A patch of small residues, polar side chains and scattered charges gives a binder little hydrophobic surface to hold, and any polar group it buries needs a partner to replace the lost water. That was the problem posed by this site on a bacterial DUF2795 domain-containing protein.

Target sequence: MARYSDVSAAEVQQFLHGMDYPARKSDLIKKARDNGASDDIMRLLNDFPDQDFSSPVDVSKAISGLK

Starting minibinder, 93 residues: PSAVERLVAILRAGRIDRATGRRMDAALEEVAADPGLQRELADALAGLDDDAFIVLLAFVKPRLPGAVRSDFYDRLTPRNPKQRRWIEEFRRQ

The site spanned two helical stretches of the target, Ala9 to Gln14 and Pro56 to Lys61, with their neighbouring loops. Each mutant was made from the best design so far, called the parent. All structures and outcomes here were computed, and no affinity measurement backs them.

The first mutant was G14R/E29R. The binder's loop residue Gly14 had only grazed target Gln14, and Glu29 in helix 2 had no lasting contact. Predicted affinity increased, and this became the parent. Arg14 lay against target His17 while Arg29 stayed clear, so the added packing was the likelier cause, although the shift in overall charge may have contributed.

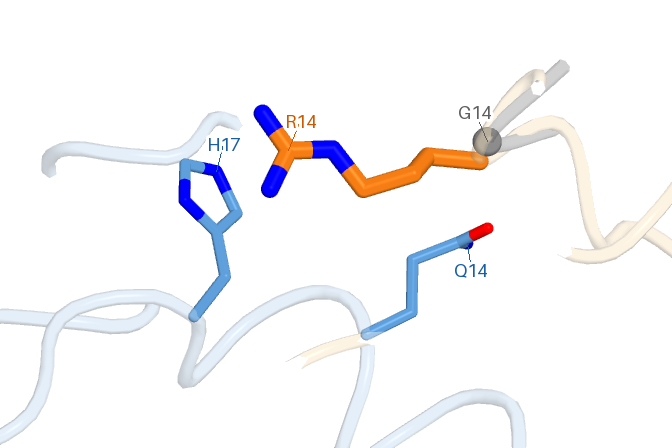
G14R beside target Gln14 and His17, with the old residue gray, the new side chain orange and target residues blue. Only one of the repeated predictions is pictured each time, with dashes for its possible hydrogen bonds; the description keeps to bonds found in a majority of the models.

In D51L/E89Q, two binder carboxylates were replaced. Asp51 in helix 4 had touched target His17 and hydrogen-bonded to the Gly18 backbone; Glu89 in helix 6 had bonded to target Ser55 and rested on Val57. The predicted effect was strongly negative, and no reliable complex emerged. Leucine cannot make the aspartate's bond and glutamine is a weaker acceptor than glutamate, so either edit could have been responsible.

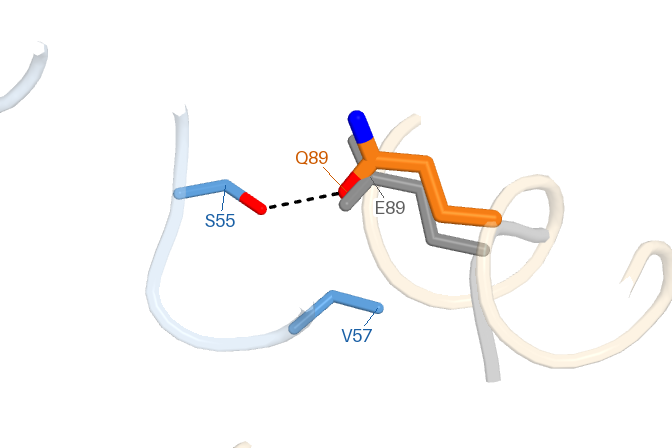
E89Q with target Ser55 and Val57.

E89L changed only the glutamate that met target Ser55 and Val57. It scored far below the parent, again without a dependable binding mode. Leucine could in principle cover a valine but offers a serine hydroxyl nothing, suggesting that hydrophobic contact was not enough here.

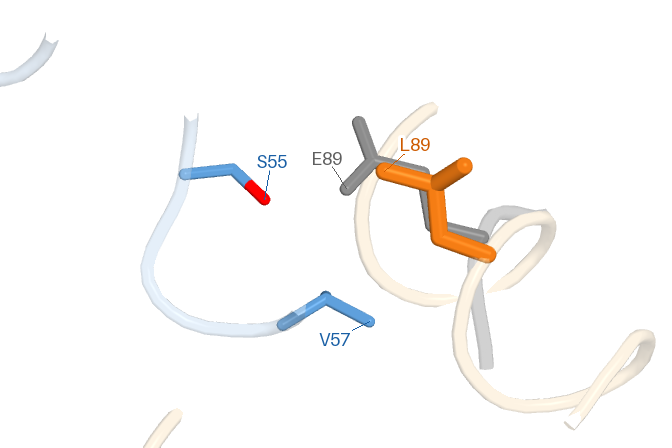
E89L with target Ser55 and Val57.

F59Y/R63A altered binder Phe59, which sat on target Ala10, and Arg63, which brushed target Ser8. The pair was predicted to be very damaging, and the binder could not be placed with confidence. Burying a hydroxyl near alanine might be costly, but the arginine's loss could not be excluded as the cause.

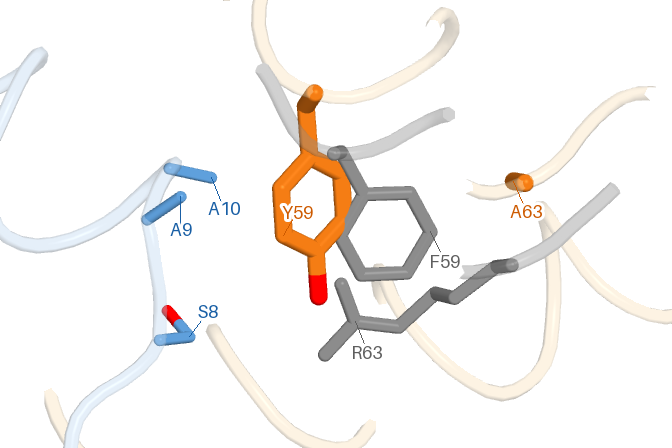
F59Y/R63A with target Ser8, Ala9 and Ala10.

D51N put an amide in place of the binder carboxylate that engaged target His17 and Gly18. Predicted affinity was lower. Asn51 still touched His17 but lost the bond to the Gly18 backbone. Since the shape hardly changed, the charged acceptor was probably what mattered.

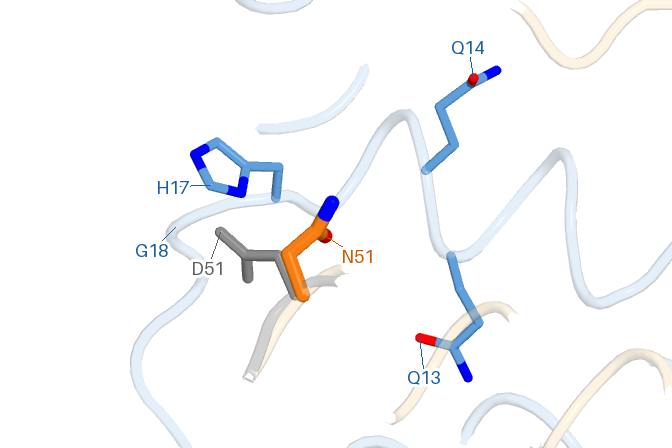
D51N with target Gln13, Gln14, His17 and Gly18.

R15K/I16E changed neighbours in the binder's loop. Both had hydrogen-bonded through the backbone to target Gln14, and Ile16 had also packed against Ala10, Glu11 and Gln14. The predicted effect was negative. Lys15 kept its bond, but Glu16 lost its own and left Ala10 and Glu11, instead contacting target Gln14, Phe15 and His17. Its new hydrogen bond to His17, and those gained by binder Arg18, apparently did not repay the loss of isoleucine's fit.

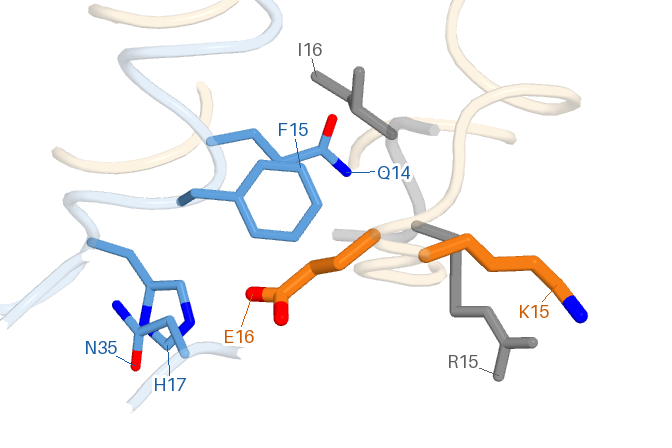
R15K/I16E with target Gln14, Phe15, His17 and Asn35, the old binder laid onto the new pose.

Next came R18K/W86R. Binder Arg18 had formed a salt bridge with target Asp6, and Trp86 had covered target Pro56 and Val57. Predicted affinity decreased sharply. Lys18 preserved the bridge, whereas Arg86 reached only Pro56, and binder Glu89, Phe90 and Gln93 all lost contacts. This pointed to the tryptophan, whose broad ring may have seated helix 6.

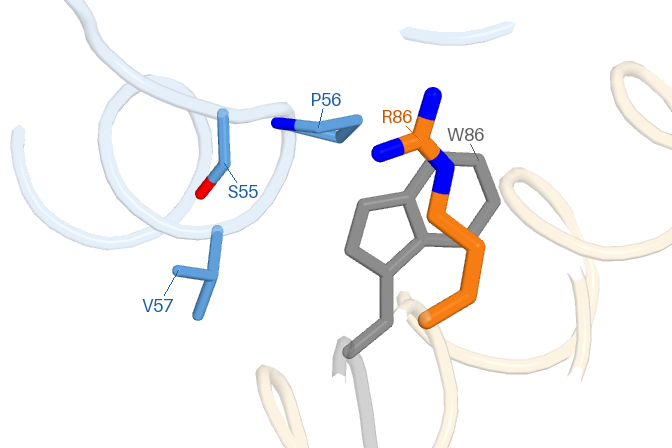
W86R with target Ser55, Pro56 and Val57.

R15P/Q93R replaced binder Arg15, backbone-bonded to target Gln14, and the terminal Gln93, which bonded to the target's Val57 backbone and touched Lys61. The mutant scored below the parent. Arg93 traded its bond for a salt bridge with target Asp58, while Pro15 lost the Gln14 bond and binder Ile16 slipped off Ala10 and Glu11. Proline, rigid and lacking a backbone NH, plausibly distorted the loop.

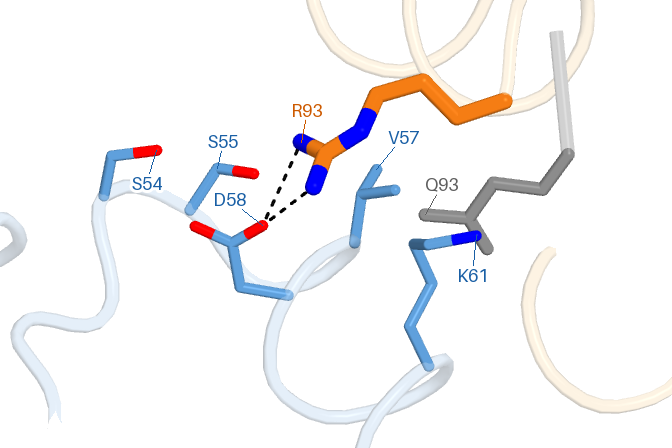
Q93R with target Ser54, Ser55, Val57, Asp58 and Lys61.

R15P/F90Y combined the same loop edit with a change to binder Phe90, which lay on target Val57 and Ser60. Predicted affinity was again lower. Tyr90 kept that packing and hydrogen-bonded to Ser60, but the same loop contacts vanished. The recurrence implicated proline and left the tyrosine's own effect unresolved.

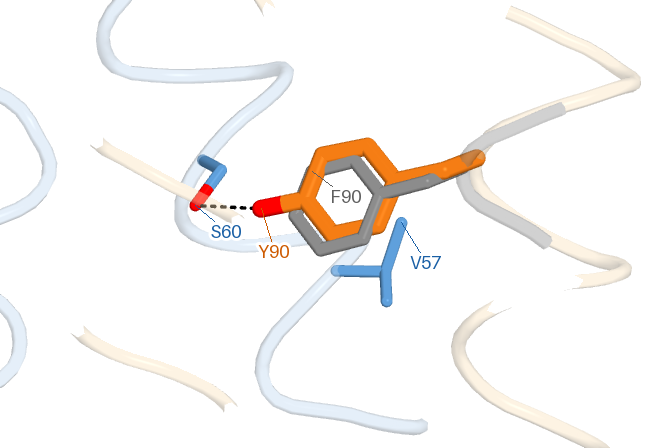
F90Y with target Val57 and Ser60.

R15Y placed an aromatic ring on the binder residue whose backbone held target Gln14. It was predicted to be highly damaging. Tyr15 scarcely reached Gln14, and binder Ile16 lost both its own bond to Gln14 and its contact with Ala10. The bulky ring seemed to disturb the loop's alignment.

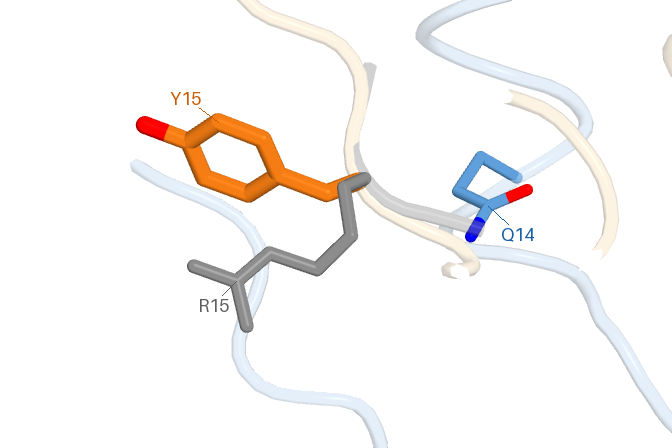
R15Y with target Gln14.

A58R/Q93E edited binder Ala58, which rested on target Ala9, and Gln93, beside target Val57 and Lys61. Predicted affinity fell steeply, with no trustworthy pose. Arginine may not have fitted where two methyl groups had met, though the new carboxylate near the target's Val57 backbone and Asp58 was also suspect.

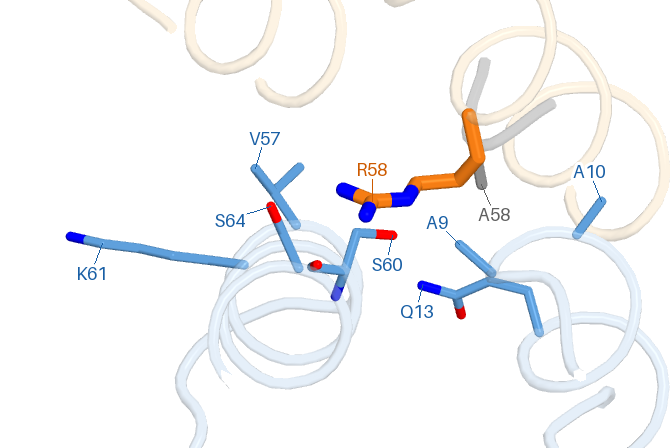
A58R with target Ala9, Ala10, Gln13, Val57, Ser60, Lys61 and Ser64, the mutant laid onto the parent's pose.

R15A cut the binder's Arg15, bonded through its backbone to target Gln14, down to a methyl group. Predicted affinity was much higher, and the mutant became the parent. The bond survived, and binder Arg14 now packed on Gln14 too. Alanine perhaps let the loop settle closer, without tyrosine's bulk, proline's constraint or the long charged chains of arginine and lysine.

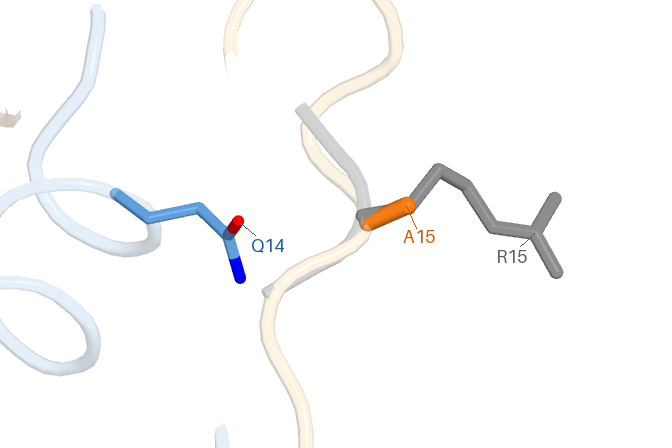
R15A with target Gln14.

R14L/I54T changed binder Arg14, lying on target Gln14 and His17, and Ile54, lying on target Pro56. It scored well below the new parent. Leu14 retained both neighbours, Thr54 added target Gln13, and binder Ile16 left Glu11. These small shifts explained little, though a hydroxyl may have suited the nonpolar proline ring poorly.

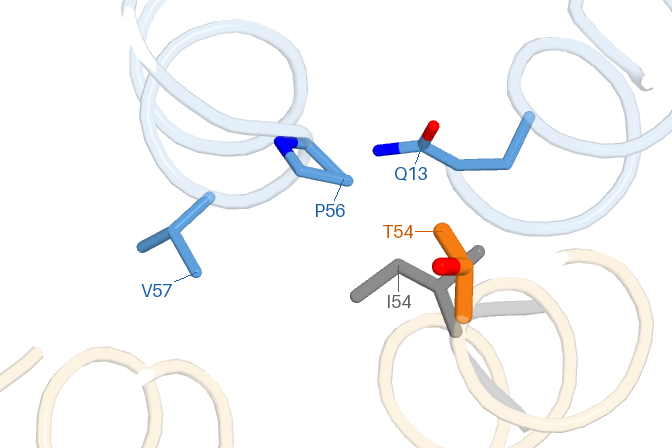
I54T with target Gln13, Pro56 and Val57.

E89K reversed the charge of binder Glu89, which bonded to target Ser55 and touched Val57 but sat near the like-charged Asp58. The predicted effect was large and negative. Lys89 kept both contacts and removed the apparent repulsion, so the contacts did not explain the result. Together with the earlier substitutions, it suggested a specific preference for glutamate.

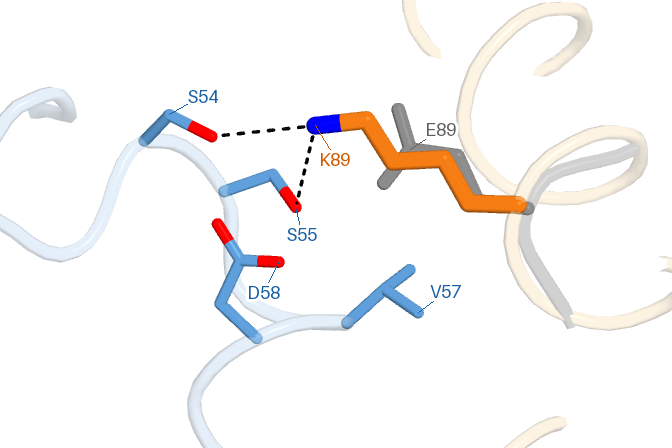
E89K with target Ser54, Ser55, Val57 and Asp58.

I54V/V55T altered adjacent residues in helix 4 of the binder: Ile54 on target Pro56, and Val55 on target Ala10, Gln13 and Gln14. The pair was predicted to be advantageous and was carried forward. Val54 still met Pro56, while Thr55 touched only Ala10. A smaller residue at 54 may have eased crowding, or threonine may have suited the nearby glutamines; neither edit was tested alone.

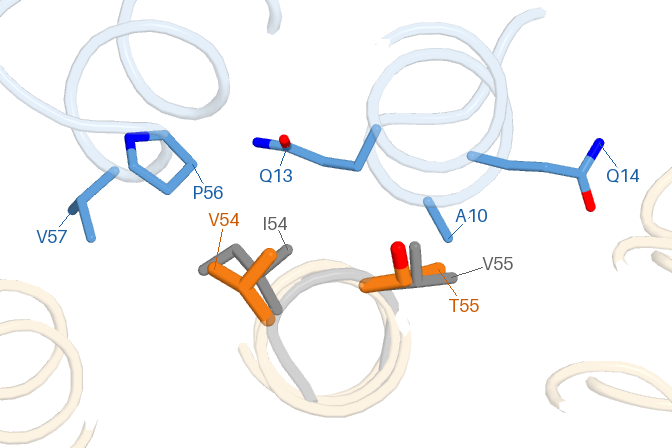
I54V/V55T with target Ala10, Gln13, Gln14, Pro56 and Val57.

W86I/Q93V replaced binder Trp86, spanning target Pro56 and Val57, and Gln93, which now touched only Lys61. Predicted affinity decreased greatly. Ile86 hardly reached Val57 and no longer met Pro56, while Val93 packed on Val57 and Lys61. As with arginine at 86, losing the ring's coverage was the likely cost.

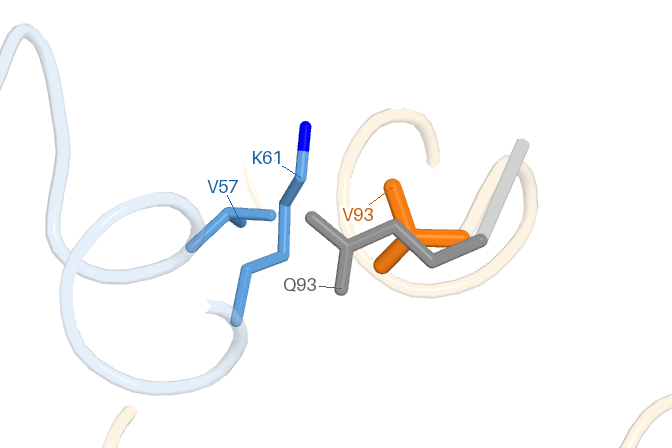
Q93V with target Val57 and Lys61.

A58L/F90Y enlarged binder Ala58, on target Ala9, and Phe90, on target Val57 and Ser60. This mutant scored far below the parent. Leu58 left Ala9 for target Gln13 and Ser60, Tyr90 lost Ser60, and binder Trp86 lost Val57. Leucine may have wedged the surfaces apart, although tyrosine could have shared the blame.

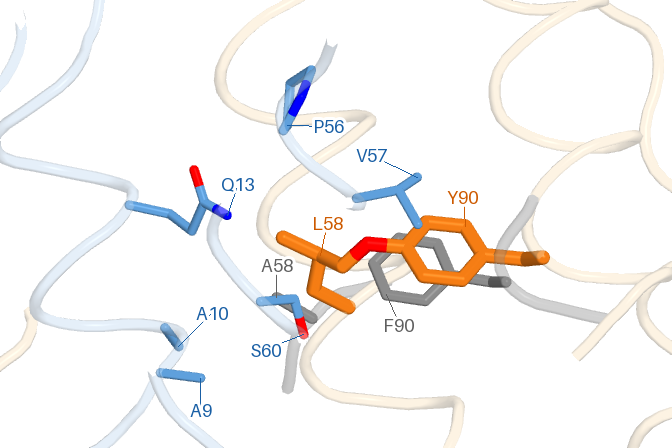
A58L/F90Y with target Ala9, Ala10, Gln13, Pro56, Val57 and Ser60.

V54L lengthened the binder side chain resting on target Pro56. Predicted affinity was lower. Leu54 kept that contact and extended to target Gln13, yet the extra contact brought no benefit, consistent with a space better suited to compact valine.

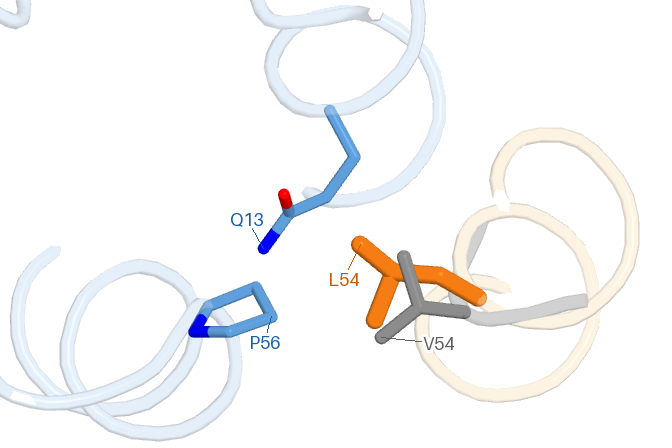
V54L with target Gln13 and Pro56.

The best design overall carried G14R/E29R/R15A/I54V/V55T. Its predicted affinity was far higher than the starting design's, and its interface was modelled with confidence.

Final sequence: PSAVERLVAILRARAIDRATGRRMDAALREVAADPGLQRELADALAGLDDDAFVTLLAFVKPRLPGAVRSDFYDRLTPRNPKQRRWIEEFRRQ

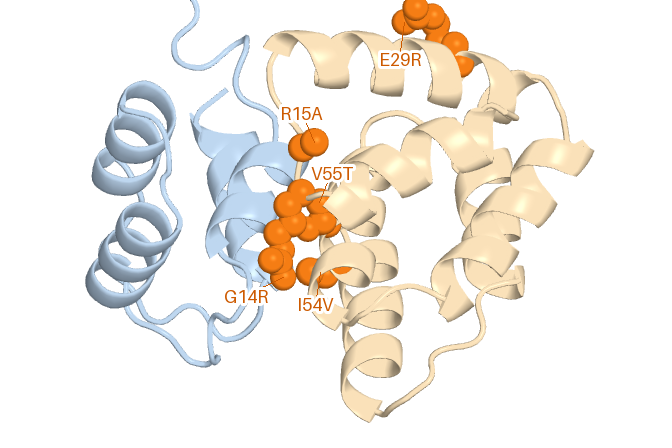
The final complex, with the target pale blue, the binder pale orange and side chains that differ from the start as orange spheres.

The predictions favored a binder loop fitted closely to target Gln14, with alanine at 15 and isoleucine at 16 preserving the backbone hydrogen bonds, and Arg14 reaching target His17. In helix 4 they favored Asp51 for the target's Gly18 backbone, compact nonpolar Val54 on Pro56, and Thr55, small Ala58 and Phe59 over target Ala9 and Ala10. In helix 6 they favored Trp86 and Phe90 across the target's Pro56, Val57 and Ser60, with Glu89 bonded to Ser55. Support was most direct for binder positions 15, 51, 54 and 89, which were edited singly; the rest relied on paired edits.

The changes to avoid were a bulky ring or proline at binder position 15, loss of either carboxylate at 51 or 89, leucine at 54, and probably enlargement of Ala58 or removal of Trp86. In these models, added contacts seldom made up for disturbing the close fit and hydrogen bonds already in place.